# Replacements in a nanobody designed against YbeY

The target is the bacterial endoribonuclease YbeY.

Target sequence: MEPPSTHRIEVLDTTDSGVSLGLAVELVRAVLDRHCTTPRAVELVLASGEKVRELNRRFRALDSDTDVLSFPAAPLPGPPSAERALGEIVVSWDMAQRQAALRGVEPELEIAWLALHGALHLVGFDDESEPDRAAMLAEMNSIAQDHGLDPQQEWSSIYAESQGVES

Starting nanobody, numbered sequentially along the chain: QVQLQESGGGLVQAGGSLRLSCAVSGITRGLRFDYWYRQAPGKQRELVAIIFNDGSIKYADSAKGRFTISRDNTKNTVYLQMDNLKPEDTAVYYCNAYILLEDYWGQGTQVTVSS

Computed backbone of the complex, before any changes:
Amino acid sequence: MEPPSTHRIEVLDTTDSGVSLGLAVELVRAVLDRHCTTPRAVELVLASGEKVRELNRRFRALDSDTDVLSFPAAPLPGPPSAERALGEIVVSWDMAQRQAALRGVEPELEIAWLALHGALHLVGFDDESEPDRAAMLAEMNSIAQDHGLDPQQEWSSIYAESQGVES
Amino acid sequence: QVQLQESGGGLVQAGGSLRLSCAVSGITRGLRFDYWYRQAPGKQRELVAIIFNDGSIKYADSAKGRFTISRDNTKNTVYLQMDNLKPEDTAVYYCNAYILLEDYWGQGTQVTVSS
Repeated sequence: MEPPSTHRIEVLDTTDSGVSLGLAVELVRAVLDRHCTTPRAVELVLASGEKVRELNRRFRALDSDTDVLSFPAAPLPGPPSAERALGEIVVSWDMAQRQAALRGVEPELEIAWLALHGALHLVGFDDESEPDRAAMLAEMNSIAQDHGLDPQQEWSSIYAESQGVES
Repeated sequence: QVQLQESGGGLVQAGGSLRLSCAVSGITRGLRFDYWYRQAPGKQRELVAIIFNDGSIKYADSAKGRFTISRDNTKNTVYLQMDNLKPEDTAVYYCNAYILLEDYWGQGTQVTVSS
């Protein structure tokens, strides 16, 4: 008997979109299954662009749109078997719609890629240098292929671009 | 149903100390930022300190070295320890928590520092 995943992904959809978050949850779970050795909890939040802009302003002192934010949770003491929060991923519904249209895909798929990206940040990947971006993309593609999705040769969060990073 | 209740304000002599408390009732999980703000008479409300979701801390320049923000997760209470108080620290102090994409504010507590 294969033991079930000990990781917990809670979903909070604060929009009226009606979009499915099931694929996004599965990709986030896959990140936790690969990269966490103890039980972890992640909250995946779908929010309006206005809410994400407010979060970005408060955390980053920026008042601009972005597509996904990751917020690590504070470490808490406890036994190794205790489930501990890893953090929160907040995806902008408005930006996901825009980016999905630009890529020619359904919003559900774009949200899933954004959530996957956010989860990799929570487990310690970053994308500030070219080698780090390449490593993150390789891991994203590996997880996506395990779930029957086509790999992407070029994928990036608009968040990095909106902070003035030259592409 | 999240509610914030401040306590610990009062009158203190310059050079003295006060510890403000902000008891948070309701949800204790998820995305969370905790703040202390203050508003002196005739001035705009200003940030004093923030605890980010990951537990890291930032202080306004006016608070650095004299004030300490902390959070006790078992009591769900946020504190502001204020040392070496000066008359210009006189203000109403407000706690604010951003929890699960919503802001919650306390009622404010008066701190008065006499010379």

All structures and binding effects described here were computed, and none was measured.

## 1. Positions 29 and 35

Replacing the nanobody's arginine 29 with lysine and tyrosine 35 with glycine raised predicted affinity. In CDR1, Lys29 kept a salt bridge to target Glu10 but lost the one to Glu43, while Gly35 gave up a marginal contact with target Arg58. Binder Ile50 newly packed against target Phe59, perhaps using the freed space. Neither replacement was tested alone, and both were carried forward in the current lead.

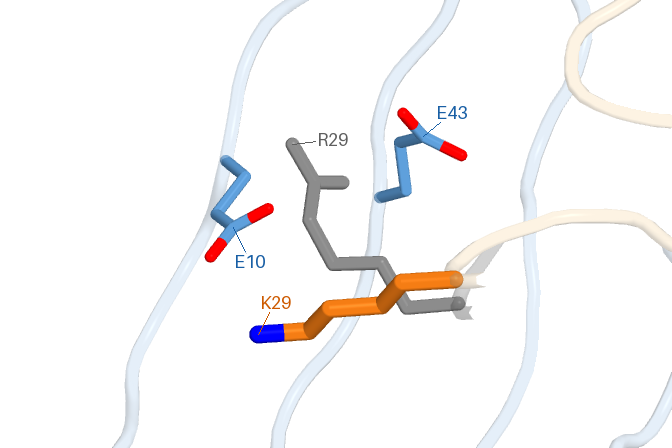
Arginine 29 to lysine near Glu10 and Glu43, with the old side chain gray, the new one orange and target residues blue. Only one of the repeated predictions is pictured each time, with dashes for its possible hydrogen bonds; the text goes by what most predictions agree on, which may be fewer bonds.

## 2. Positions 31 and 98

With leucine 31 changed to isoleucine and tyrosine 98 to phenylalanine, computed binding went down sharply. Leu31 had rested against target Leu55, Phe71 and Glu88, with a backbone hydrogen bond to Glu88. Ile31, which branches nearer the backbone, touched only Gly87 and Glu88. In CDR3, Phe98 lost target Arg58, and binder Asn53 also lost its bond to Glu88.

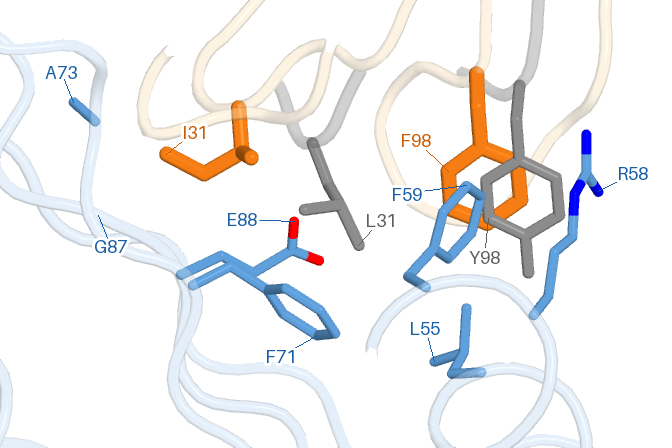
Leucine 31 to isoleucine and tyrosine 98 to phenylalanine, with target Leu55, Arg58, Phe71 and Glu88.

## 3. Position 54

Changing aspartate 54 to leucine was predicted to be very harmful. This CDR2 residue had packed against target Pro72 and shared a backbone hydrogen bond with it. The variant could not be placed reliably, but aspartate may support a loop shape that leucine does not.

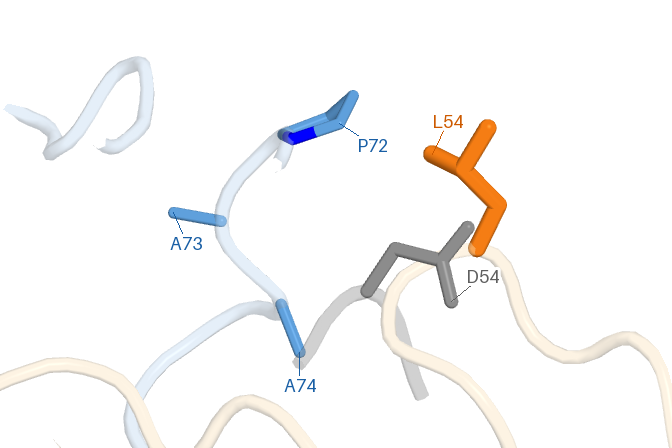
Aspartate 54 to leucine beside target Pro72, Ala73 and Ala74.

## 4. Positions 31 and 101

Predicted affinity fell when leucine 31 became methionine and leucine 101 became tyrosine. Met31 retained target Phe71 and Glu88 but lost Leu55. In CDR3, Leu101 had packed against target Lys51 and Leu55 and bonded to Lys51 through its backbone. The larger Tyr101 kept Leu55 but traded Lys51 for Leu12 and Val45.

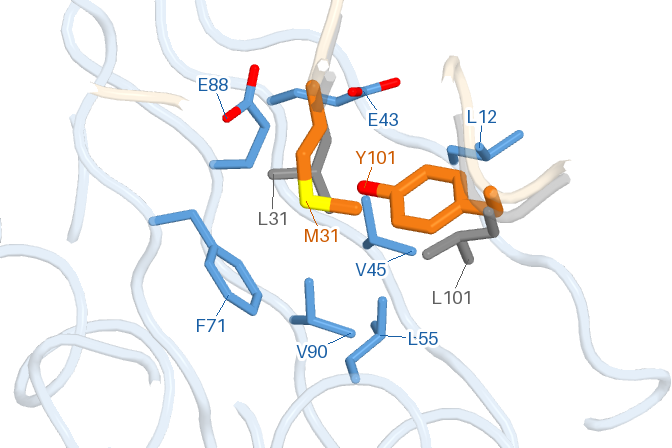
Leucine 31 to methionine and leucine 101 to tyrosine, with target Leu12, Val45, Leu55 and Phe71.

## 5. Positions 33 and 52

Changing phenylalanine 33 to leucine and phenylalanine 52 to arginine sent computed binding far down. Both rings had lain against target Phe59, and Phe33, in CDR1, also met Phe71. No dependable pose emerged, though removing two rings and adding a charge may have disrupted this aromatic cluster.

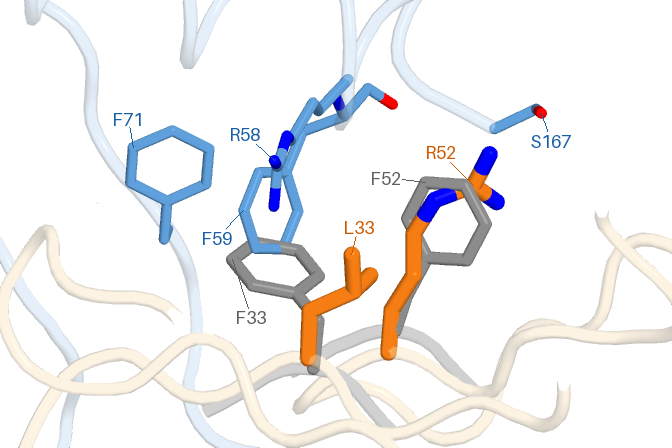
Phenylalanine 33 to leucine and phenylalanine 52 to arginine near target Arg58, Phe59 and Phe71.

## 6. Position 33

Replacing phenylalanine 33 with tyrosine lowered predicted affinity greatly, and the binding pose became uncertain. Tyrosine adds only a hydroxyl, so the site against target Phe59 and Phe71 may lack the room or the hydrogen-bond partner for it.

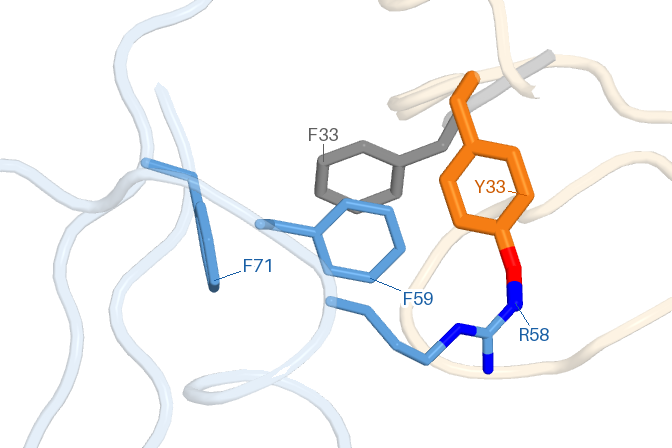
Phenylalanine 33 to tyrosine beside target Arg58, Phe59 and Phe71.

## 7. Positions 30 and 101

Together, glycine 30 to arginine and leucine 101 to glycine were predicted to be highly harmful. Gly30 had only grazed target Glu43 and Glu88, whereas Leu101 had packed against Lys51 and Leu55. Crowding in CDR1 or lost packing in CDR3 could be responsible, but there was no trustworthy pose to inspect.

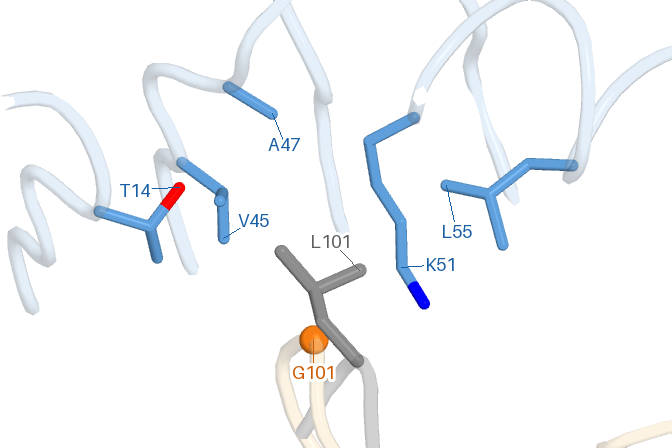
Leucine 101 to glycine near target Thr14, Lys51 and Leu55.

## 8. Positions 53 and 98

Computed binding went down steeply with asparagine 53 changed to serine and tyrosine 98 to phenylalanine. In CDR2, Asn53 had hydrogen-bonded to target Glu88 and to the backbone of Phe71 and Pro72. The shorter serine lost those bonds, keeping a backbone bond to Ala74 and touching Ala73. Phe98 again lost target Arg58, although binder Tyr37 gained a bond to it.

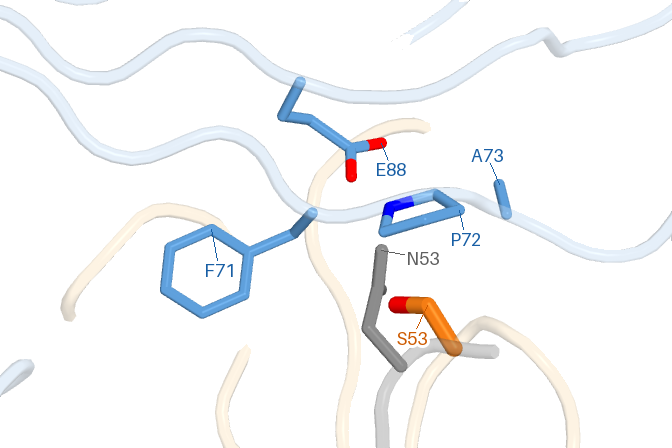
Asparagine 53 to serine beside target Phe71, Pro72, Ala73 and Glu88.

## 9. Positions 30 and 103

Replacing glycine 30 with threonine and aspartate 103 with alanine caused a large fall in predicted affinity. Asp103, in CDR3, had formed a salt bridge with target Arg58 while sitting near the like-charged Glu54. Alanine removes both attraction and repulsion. The variant had no reliable pose, and the two replacements' effects could not be separated.

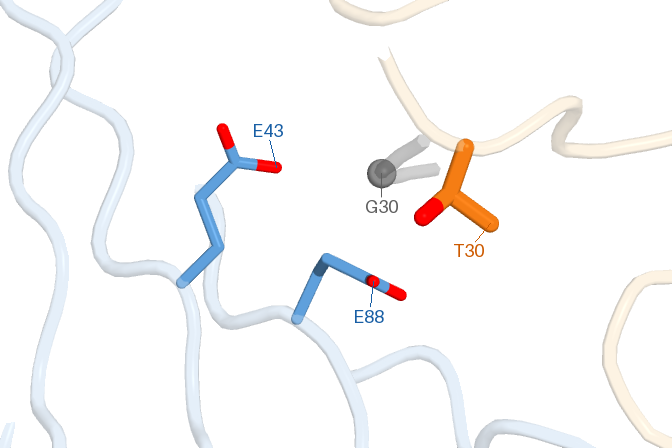
Glycine 30 to threonine, laid onto the earlier design's pose, near target Glu43 and Glu88.

## 10. Position 30

Glycine 30 to proline was predicted to be very harmful, leaving the complex poorly defined. Glycine's faint contacts with target Glu43 and Glu88 did not explain this. Every design replacing it had fared badly, suggesting that CDR1 needs its small size or backbone freedom.

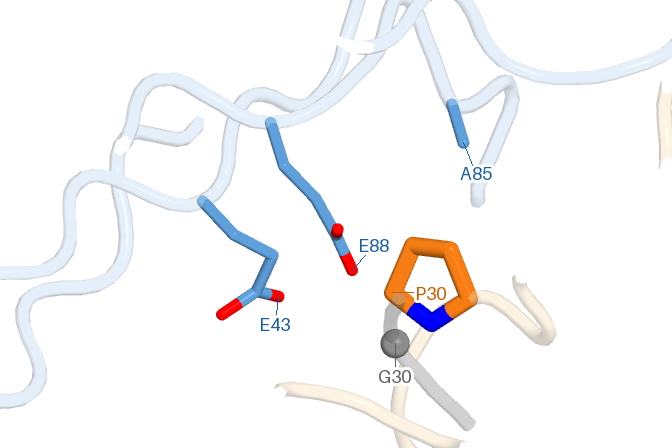
Glycine 30 to proline near target Glu43, Ala85 and Glu88.

## 11. Positions 31 and 101

When leucine 31 and leucine 101 both became arginine, computed binding went far down and no credible pose remained. Both leucines had touched target Leu55. Charged groups probably suit that nonpolar surface poorly, and Arg101 might also be repelled by target Lys51.

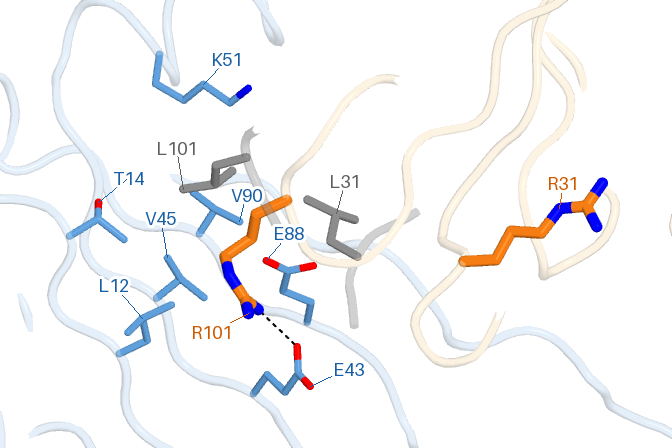
Leucines 31 and 101 to arginine, with target Val45, Lys51, Glu88 and Val90.

## 12. Position 31

On its own, leucine 31 to methionine lowered predicted affinity. Met31 again lost target Leu55, and binder Asn53 lost its contacts with Phe71 and Pro72. Binder Lys29 also came near the like-charged target Arg8. Since isoleucine had missed Leu55 too, leucine's particular shape seemed to matter beyond its hydrophobicity.

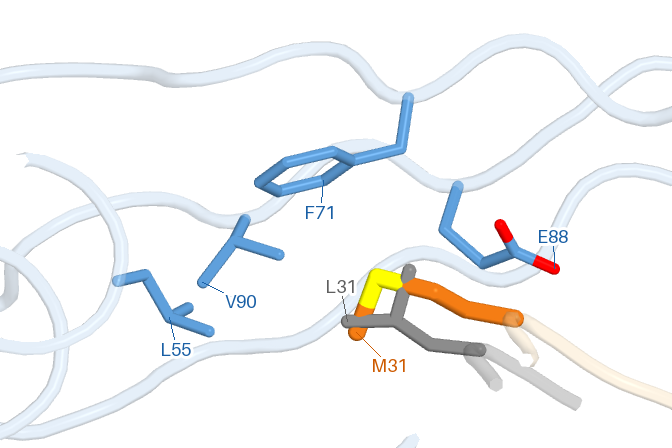
Leucine 31 to methionine among target Leu55, Phe71, Glu88 and Val90.

## 13. Position 53

Asparagine 53 to serine alone was predicted to be harmful. Ser53 only skimmed target Pro72, Ala73, Ala74 and Glu88, apparently too short to reproduce asparagine's hydrogen bonds. The loss was milder than in design 8, suggesting that phenylalanine at binder position 98 had added a cost there.

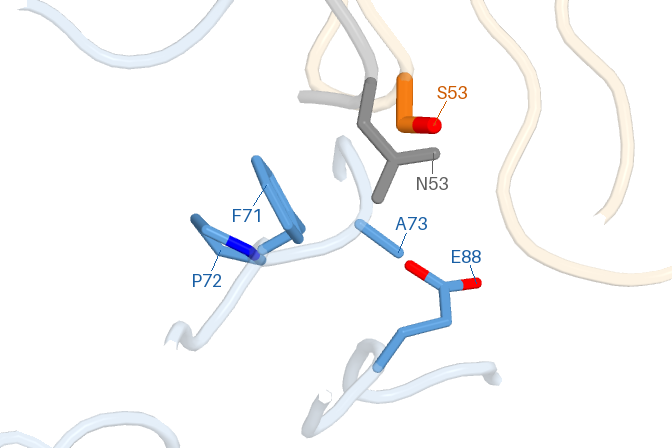
Asparagine 53 to serine near target Phe71, Pro72, Ala73 and Glu88.

## 14. Position 53

Predicted affinity rose when asparagine 53 became arginine. Arg53 gave up the bonds to the backbone of target Phe71 and Pro72 but formed a salt bridge with Glu88, packed against Phe71 and Ala73, and kept the backbone bond to Ala74. Its reach and charge probably suited this site. Binder Leu31 and Tyr98 also gained hydrogen bonds to target Glu43 and Glu54, respectively. This design became the current lead.

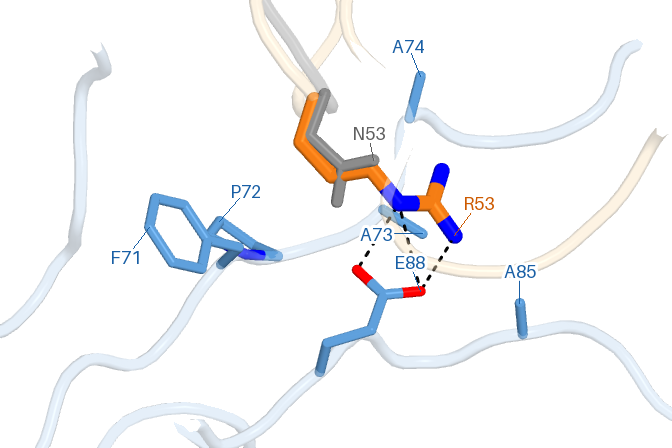
Asparagine 53 to arginine with target Phe71, Ala73, Ala74 and Glu88.

## 15. Position 102

Changing glutamate 102 to glycine made computed binding go down sharply. The salt bridge from CDR3 to target Lys51 disappeared, as did the backbone bond from binder Leu101 to that lysine. Arg53 also lost target Phe71. New contacts with target Ala73 and Arg58 did not compensate, and glycine may have loosened the loop as well as removing a charge.

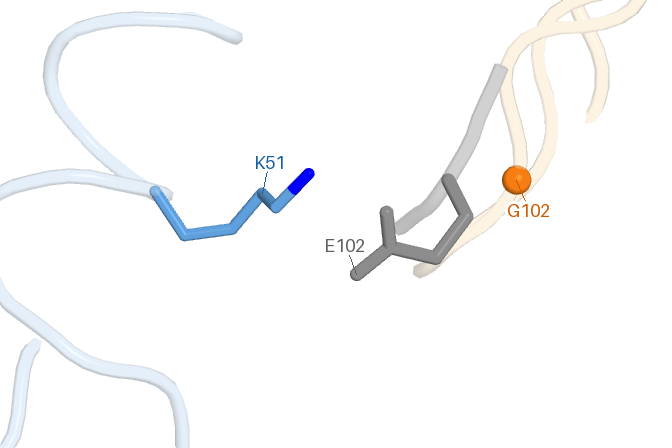
Glutamate 102 to glycine beside target Lys51.

## 16. Positions 50 and 52

Isoleucine 50 to methionine and phenylalanine 52 to leucine were jointly predicted to be helpful. Both CDR2 positions still packed against target Phe59, although Leu52 lost Arg60. Binder Arg32 gained target Leu76 and Pro77, and Arg53 added a bond to the Ala74 backbone, while Leu31 lost its bond to Glu43. The aliphatic pair may have let the loops settle closer to the target. Both replacements joined the current lead.

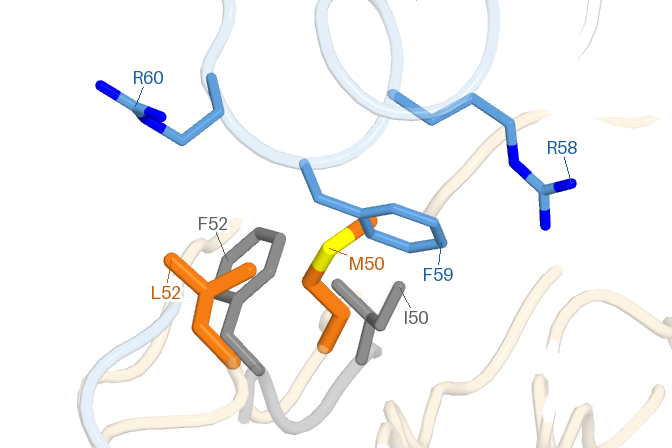
Isoleucine 50 to methionine and phenylalanine 52 to leucine near target Arg58, Phe59 and Arg60.

## 17. Position 54

With aspartate 54 replaced by histidine, predicted affinity fell steeply. His54 still touched target Pro72 but lost the backbone bond to it. Binder Arg53 lost its backbone-to-backbone bond with Ala74, and Arg32 left Leu76 and Pro77. As with leucine, a bulkier replacement lacking the negative charge may have disturbed the shape of CDR2.

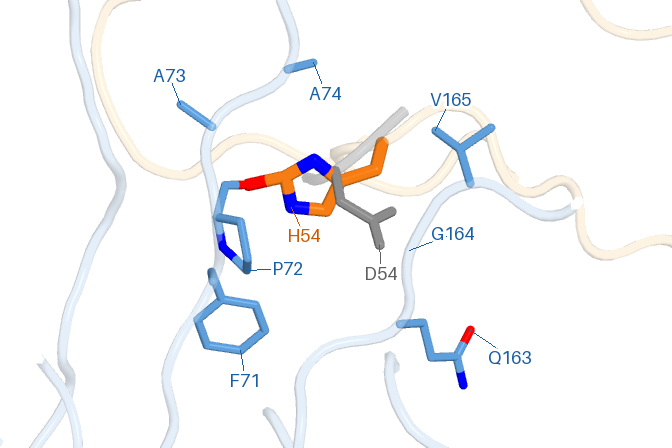
Aspartate 54 to histidine beside target Phe71, Pro72, Ala73 and Ala74.

## The best design and what the predictions favor

Design 16 was the best overall, with predicted affinity far above the start and a confidently modelled interface. It carried Lys29, Gly35, Met50, Leu52 and Arg53.

Final sequence: QVQLQESGGGLVQAGGSLRLSCAVSGITKGLRFDGWYRQAPGKQRELVAMILRDGSIKYADSAKGRFTISRDNTKNTVYLQMDNLKPEDTAVYYCNAYILLEDYWGQGTQVTVSS

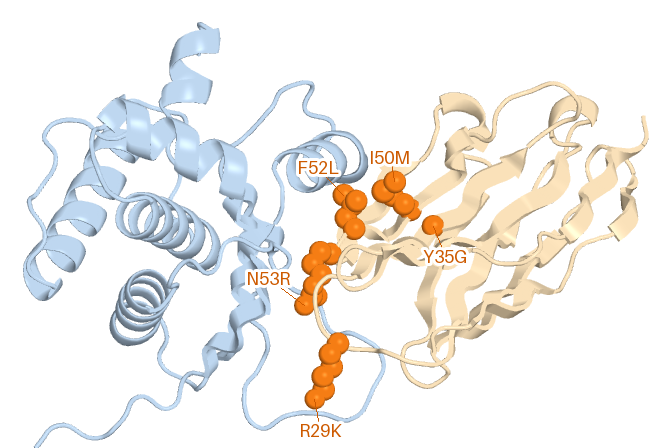
The final complex, with the target pale blue, the binder pale orange and the changed side chains as orange spheres.

The predictions favor close nonpolar packing on target Leu55, Phe59 and Phe71. The binder supplied it with leucines at 31 and 101, phenylalanine at 33, tyrosine at 98, and methionine and leucine at 50 and 52.

Around that patch, they favor complementary charges: binder Arg53 for target Glu88 and Asp103 for Arg58, although Asp103 was never replaced alone. Binder Glu102 is also worth keeping, even though its bridge to Lys51 was not among the final contacts. Along the target stretch from Pro72 to Pro77, they favor backbone hydrogen bonds from binder Arg53 and Asp54, backed by contacts from Arg32 and framework Arg71, Asn73 and Asn76.

They argue against replacing binder Gly30, adding a hydroxyl at 33, reshaping Leu31, shortening 53 to serine, placing leucine or histidine at 54, or putting arginine at both 31 and 101.